Designing a minibinder against a DUF448 domain-containing protein

The target, a DUF448 domain-containing protein from Helicobacter saguini, poses a problem of mixed chemistry. Its binding site sets positively charged arginines and lysines beside hydrophobic side chains and a glycine-rich loop. A binder has to accommodate charge, nonpolar surface and exposed backbone all at once.

Target sequence: MRTCIACRKKELQKSLIRLKIEKKIRLYNGFGRSFYLCKECLNSDNSLKSLKKIAKSNDVSEQLKEIREICQQL

Starting binder, a helical protein of 77 residues: SAAVDAVERLINQFPDPDDFFYQIIQMLRNGMSRREAARIVEQEMEASAEIQAQMQTEEAQAEQALMREILRILRDQ

Folding the sequences together gives this model.
């Protein structure tokens, strides 16, 4: 069980998108600390305030767009 | 080693630990020095500090405390 950083609901880890900060928000690469986002929060803007603070970046909306495109190809 | 055993004991007491903690054990048992392991732990603590602050949960606080304790053990003689 892991917690979505945006909505704070607990879900099974495999039901969540696993992410990491390396200059920008990226899909988890298999090493280090990670955080989780549910699919609903990934596909909406309700996560932006939390993620802007974590990423320390003005372009989090663009970073999420890139992640959404990658997840659709999966 | 006594340090690696202490780190493993702490992690085994923690409920549902992140994979990162087991990665620390594997690095140490595969021959990584305590100094290099400590550098990696410190780097990941810094990278996750804002995540912990946004989560504001007892679990997130406990994970940061676990990382601080692991770091203390790795830097101790």
């Amino acid at each position: 069980m892991r917690t979505c950083i945006a909505c704070r609901k607990k879900e099974l880890q495999k039901s969540l998108i696993r992410l990491k900060i390396e200059k920008k928000i990226r899909l988890y690469n298999g090493f280090g600390r990670s955080f989780y986002l549910c699919k609903e929060c990934l596909n909406s803007d309700n996560s932006l305030k939390s993620l802007k603070k974590i990423a320390k970046s003005n372009d989090v909306s663009e970073q999420l767009k890139e992640i959404r495109e990658i997840c659709q190809q999966l | 080693s006594a340090a690696v055993d202490a780190v493993e004991r702490l992690i085994n007491q923690f409920p549902d630990p992140d994979d990162f903690f087991y990665q620390i054990i594997q690095m140490l048992r595969n021959g990584m020095s305590r100094r290099e392991a400590a550098r990696i732990v410190e780097q990941e603590m810094e990278a996750s500090a804002e995540i912990q602050a946004q989560m504001q949960t007892e679990e997130a606080q406990a994970e940061q405390a676990l990382m601080r304790e692991i770091l203390r053990i790795l830097r101790d003689q």

All the structures and binding outcomes here come from computation, and none has been measured. Each trial makes its swaps in the parent sequence, meaning the best design so far, and is compared with it. Swaps are always in the binder, and target residues are marked as such.

Trial 1. The swaps are D18E, F20Y and I51M. Loop residue D18 forms a salt bridge with target R18, F20 in helix 2 rests on target G32 and R33, and I51 in helix 3 meets target F35 and I54. Predicted affinity is lower. No reliable bound structure emerges, so the new contacts are unknown, but even modest changes of shape may upset the fit.

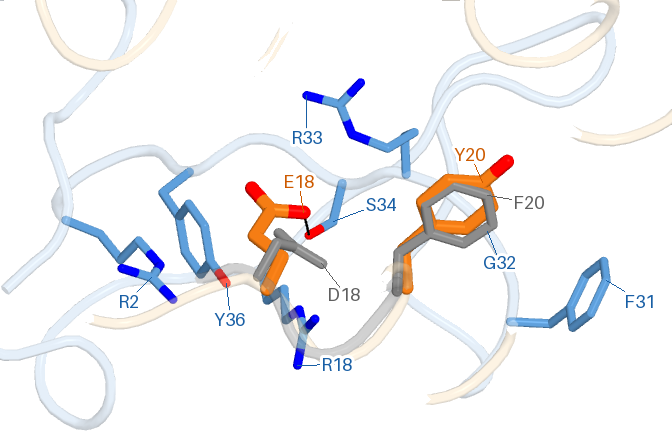
D18E and F20Y near target R18, G32 and R33, with old side chains gray, new ones orange and target residues blue. The close-ups each come from a single predicted structure, whose polar contacts are dashed; the text counts only contacts that most of the models share.

Trial 2. P17W replaces a loop proline that grazes target R2, and I51L reshapes the side chain against target F35 and I54. The variant is a poorer predicted binder, and its placement is uncertain. The loop may need proline's rigidity, or the hydrophobic patch may prefer isoleucine's branching.

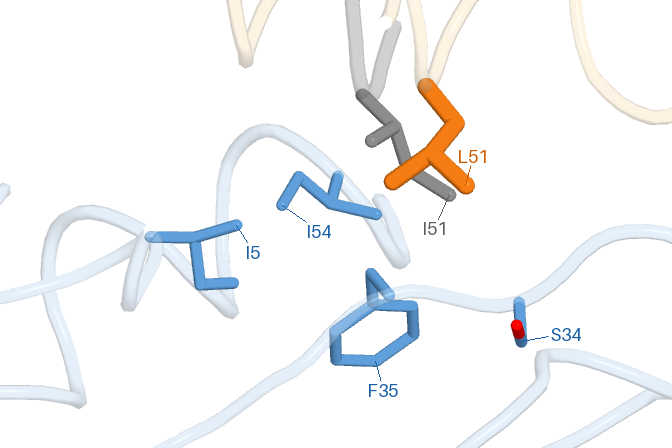
I51L beside target I5, F35 and I54.

Trial 3. D18F, E44K and E63Q replace three acids. D18 pairs with target R18, and E63 in helix 4 with target R33. E44 in helix 3 pairs with target K20, touches target G32 and hydrogen-bonds to the target R33 backbone. Predicted affinity is much lower, with no dependable pose. Removing three negative charges and adding a positive one plausibly suits this basic surface badly.

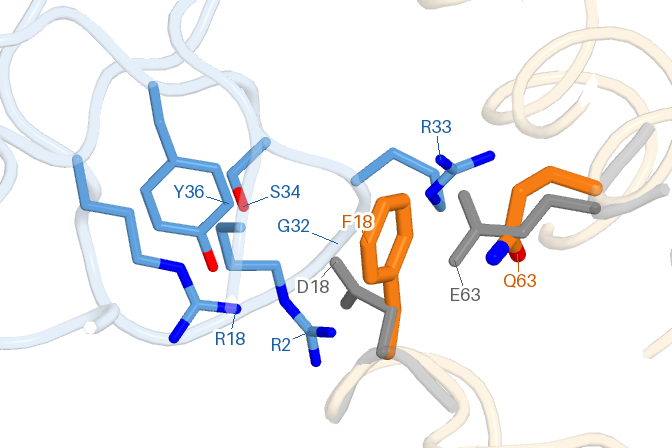
D18F and E63Q near target R18 and R33, with the variant overlaid on the parent's pose.

Trial 4. D16E lengthens the loop acid paired with target R2, while E44A trims the side chain that reaches target K20, G32 and R33. This makes a poorer predicted binder whose position is unresolved. Alanine may leave too little against the target loop, or the longer acid may be misaligned.

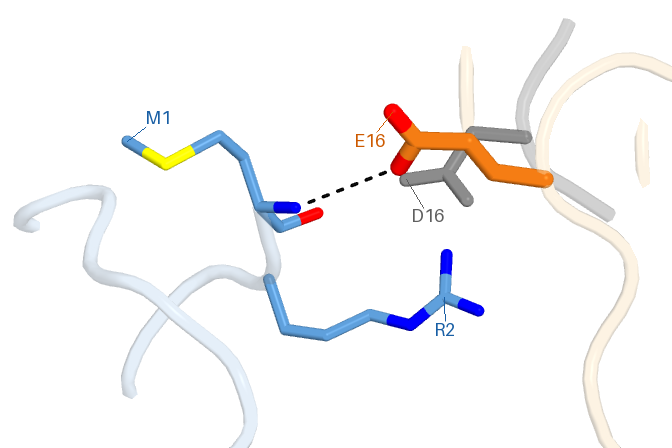
D16E beside target M1 and R2.

Trial 5. M27A shortens a helix 2 residue lying on target F31. Q54S shortens a helix 3 residue that touches target I5, K53 and I54 and makes a backbone hydrogen bond with target R8. Predicted affinity is far lower, and no trustworthy complex results. Uncovering target F31 could be costly, as could serine's weak preference for helices.

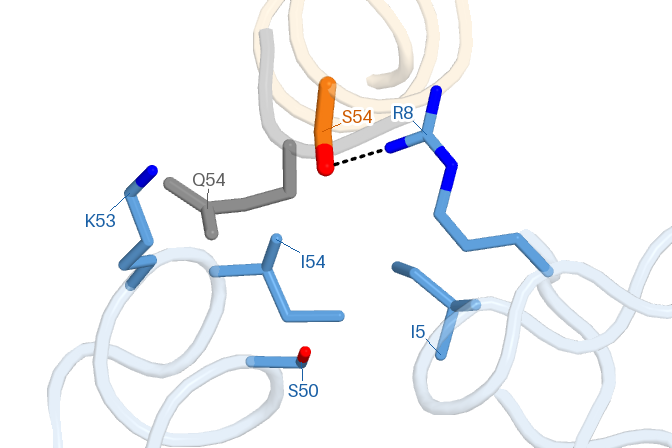
Q54S among target I5, R8, K53 and I54.

Trial 6. D18F, M27Q and I51M alter the partners of target R18, target F31 and the target F35/I54 patch, respectively. The result is a poorer predicted binder, again without a settled pose. Losing an acid and making a hydrophobic contact polar are both possible causes.

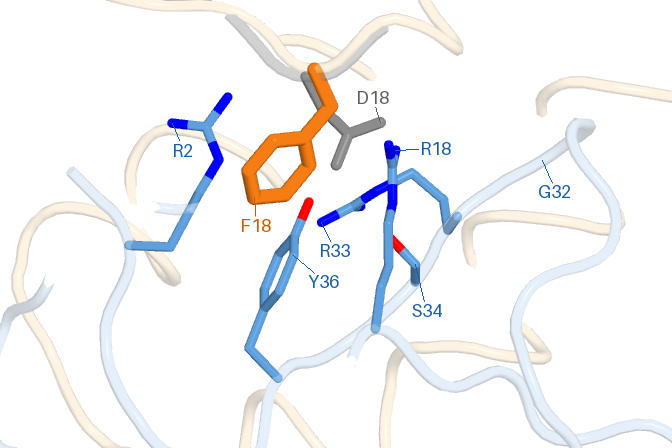
D18F near target R2, R18 and Y36, superimposed on the parent's pose.

Trial 7. E44Q and E63L neutralize the acids paired with target K20 and R33, and Q54Y puts a ring where glutamine meets target I5, K53 and I54. Predicted affinity is much lower. With no clear binding geometry, one can only suspect crowding by tyrosine, or charge pairs lost with nothing to replace them.

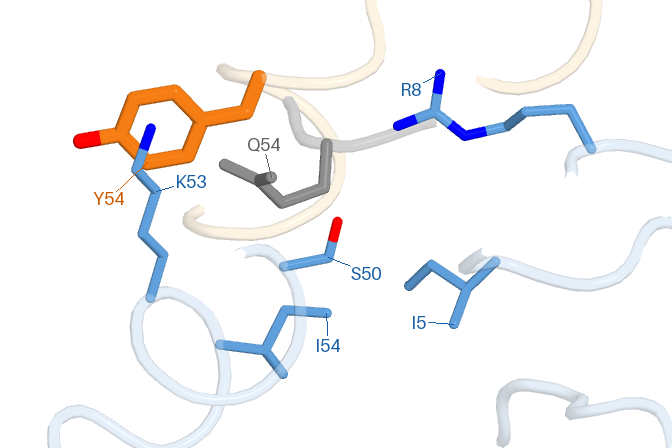
Q54Y near target I5, K53 and I54, shown on the parent's pose.

Trial 8. D19R reverses a helix 2 charge paired with target R18, and E63F replaces the acid paired with target R33. The variant is a far poorer predicted binder and cannot be placed with confidence. Neither new residue can form those salt bridges, and the added arginine probably repels target R18.

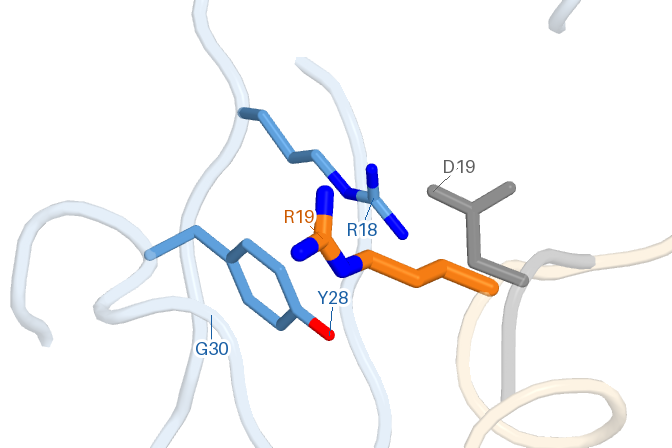
D19R near target R18, Y28 and G30.

Trial 9. D18S removes a charge facing target R18, while F20I exchanges the ring on target G32 and R33 for a branched side chain. Predicted affinity is sharply lower, and the bound arrangement is uncertain. A flat ring may lie against glycine better than isoleucine can, though the missing acid could equally be responsible.

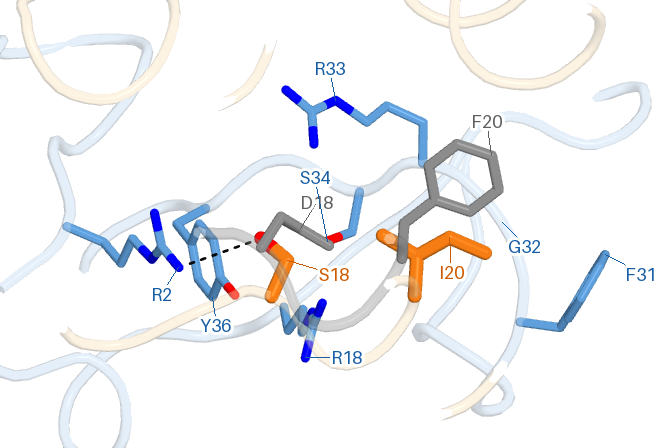
D18S and F20I near target R18, G32 and R33.

Trial 10. D18S now comes with F20Y, which adds a hydroxyl to the ring on target G32 and R33. This too is a much poorer predicted binder with no reliable pose. Keeping a ring does not rescue the design, which casts suspicion on losing the salt bridge to target R18 without clearing tyrosine.

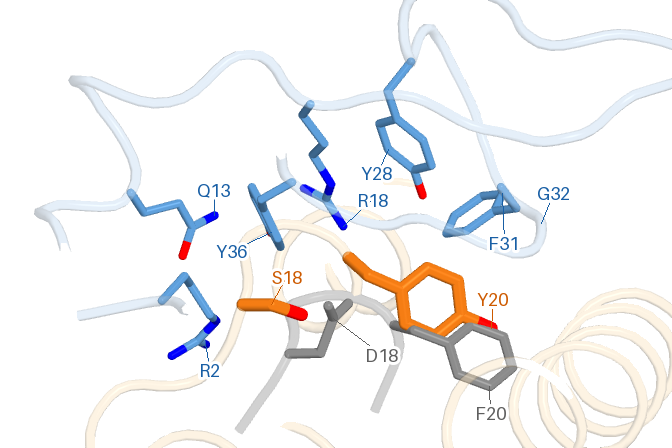
D18S and F20Y near target R18, F31 and G32.

Trial 11. F14N changes a loop residue with no lasting target contact, M27A cuts back the cover on target F31, and M67L alters a helix 4 residue touching target R33. Predicted affinity is far lower, and the complex is unresolved. M27A is shared with trial 5, suggesting that the methionine matters, but F14N might also disturb the binder's own fold.

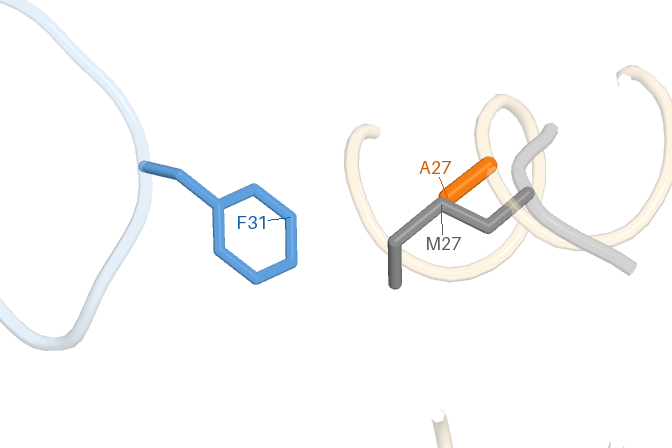
M27A beside target F31.

Trial 12. E44W and A47I enlarge two helix 3 residues. E44 pairs with target K20 and touches target G32 and R33, whereas A47 makes no consistent contact. Predicted affinity is much higher, and both swaps enter the parent sequence. W44 lies across target F31, G32 and R33, and I47 reaches target I21. D18 gains a salt bridge with target R2 and a hydrogen bond to target Y36, while I40 and S48 lose their packing on target F31 and R33, respectively. Added nonpolar packing seems to outweigh the lost salt bridge to target K20, though neither swap can be credited alone.

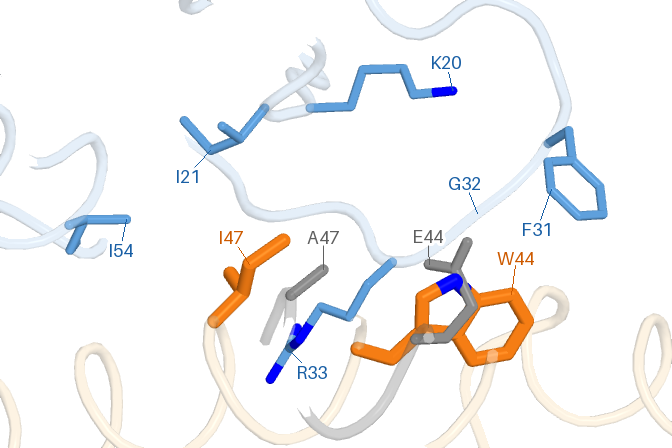
E44W and A47I near target I21, F31, G32 and R33.

Trial 13. D19N neutralizes a partner of target R18, F20A removes the ring on target G32 and R33, and E63K reverses the charge facing target R33. The variant is a far poorer predicted binder than the new parent sequence. Its pose is unreliable, but lost packing and unfavorable charge are both reasonable explanations.

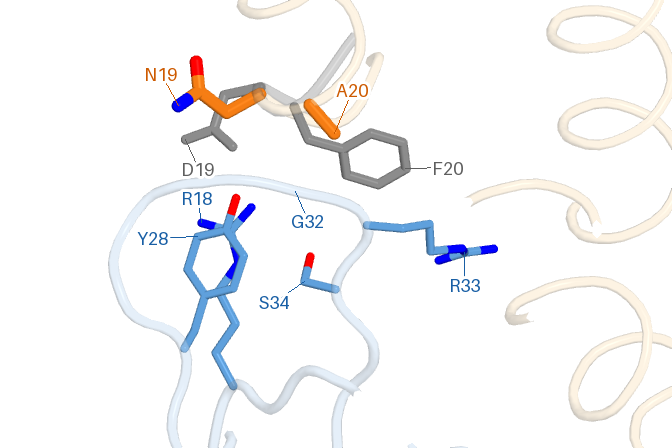
F20A and D19N near target R18, G32 and R33, overlaid on the parent's pose.

Trial 14. The swaps are D16P, Q23E and S48E. D16 holds target R2 by a salt bridge and a backbone hydrogen bond. Q23 in helix 2 touches target F31 and hydrogen-bonds to target Y28 and the backbone of target G30 and G32. S48 in helix 3 hydrogen-bonds to target R33. Predicted affinity is much lower, with no credible pose, despite the added negative charge. Proline cannot keep the salt bridge, and glutamate cannot donate hydrogen bonds as glutamine does, so either loss may contribute.

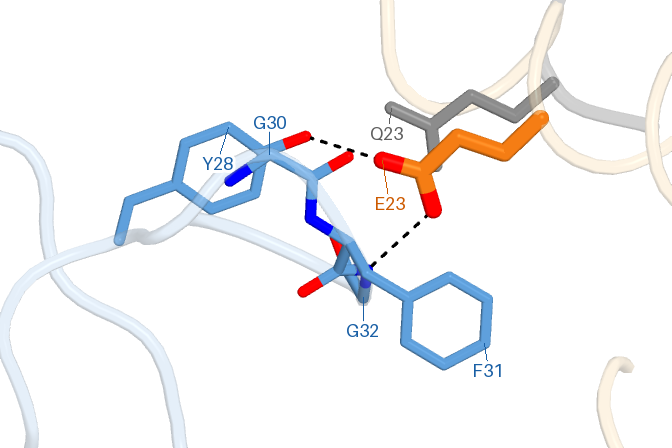
Q23E beside target Y28, G30, F31 and G32.

Trial 15. D18E lengthens the acid that now engages target R2, R18 and Y36. M27E puts a charge at the contact with target F31, and E50K reverses a helix 3 charge resting on target K53 and I54. Predicted affinity is lower. E18 keeps target R2 and Y36 but loses target R18, and E27 only brushes target F31. K50 still touches target I54 but sits near the like charge of target K56. I47 gains contact with target R33, while I51 leaves target I54. Repulsion, thinner packing and the lost salt bridge may all count.

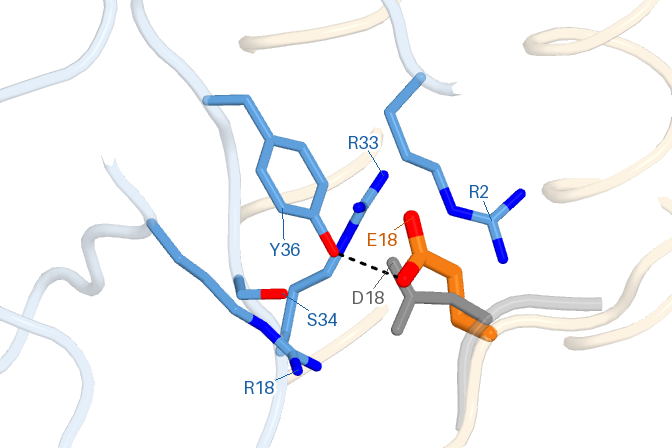
D18E among target R2, R18 and Y36.

Trial 16. V7I changes a helix 1 residue with no regular target contact. E50G and Q54A shrink side chains lying against target K53 and I54, with Q54 also touching target S50 and making a backbone hydrogen bond with target R8. This is a better predicted binder, and all three swaps are carried forward. I7 still makes no steady contact, G50 hardly meets the target, and A54 keeps the glutamine's contacts. I47 and I51 gain packing on target R33, and A53 gains a backbone hydrogen bond with target K53. Smaller side chains may let helix 3 settle closer. Serine at 54 was also small, but it favors helices less than alanine and came with M27A.

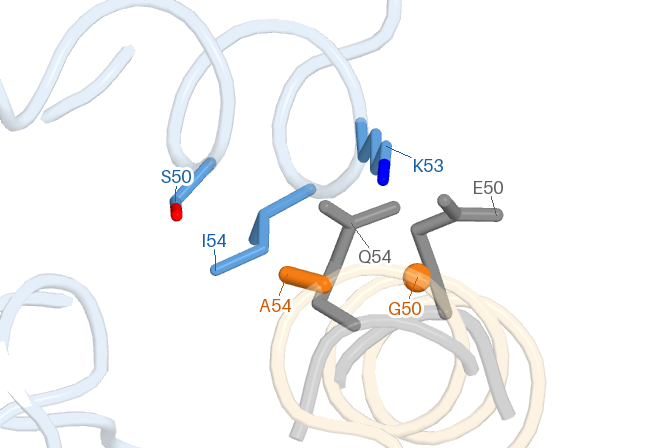
Q54A and E50G beside target S50, K53 and I54.

Trial 17. F20N replaces the ring on target G32 and R33, and E59N shortens a helix 4 residue now hydrogen-bonded to target T3. Predicted affinity is far lower. N20 still touches the same residues, but N59 makes no stable contact. P17 loses its backbone hydrogen bond with target R2, and D18 its packing there. The small amide probably covers less surface than the ring, and the loosened hold on target R2 and T3 may add to the cost.

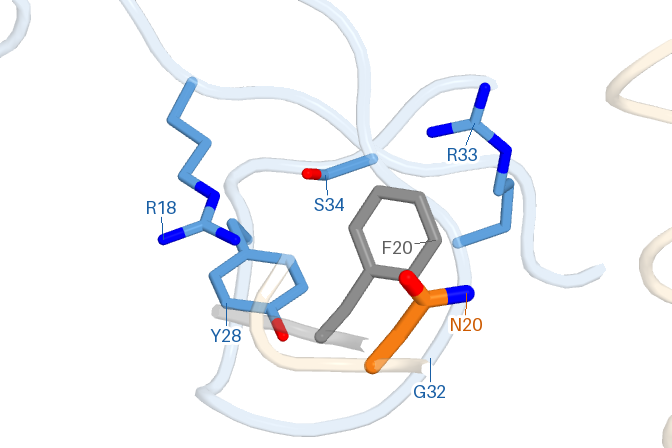
F20N near target G32, R33 and S34.

The best design comes from trial 16 and carries V7I, E44W, A47I, E50G and Q54A. Its predicted affinity is much higher than the starting binder's, and its interface is modelled with confidence.

Final sequence: SAAVDAIERLINQFPDPDDFFYQIIQMLRNGMSRREAARIVEQWMEISAGIQAAMQTEEAQAEQALMREILRILRDQ

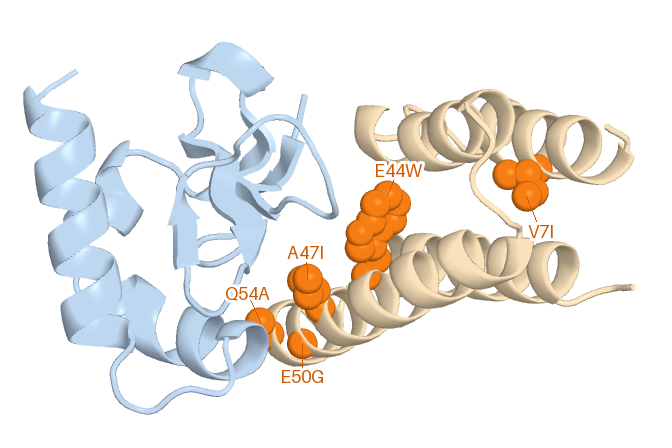
The final complex, with the target pale blue, the binder pale orange and side chains that differ from the start as orange spheres.

The predictions favor acids placed precisely against the target's arginines: binder D16 at target R2, D18 between target R2 and R18, D19 at target R18, and E63 at target R33. They also favor retaining the hydrogen bonds of binder Q23 with the target's glycine-rich loop, S48 with target R33, and E59 with target T3.

Over target F31, G32 and R33, the preferred cover is large and mostly nonpolar, supplied by binder F20, M27, W44 and M67. Binder I47 and I51 extend this packing to target I21, F35 and I54, and M55 covers target T3 and I5. Small residues at binder positions 50 and 54 appear to suit the target helix.

The predictions argue against positive charges facing the target's arginines and lysines, against removing the acids paired with its arginines, and against small or polar replacements for binder F20 and M27. Since every trial combines swaps, these preferences are firmer as a pattern than at any single position.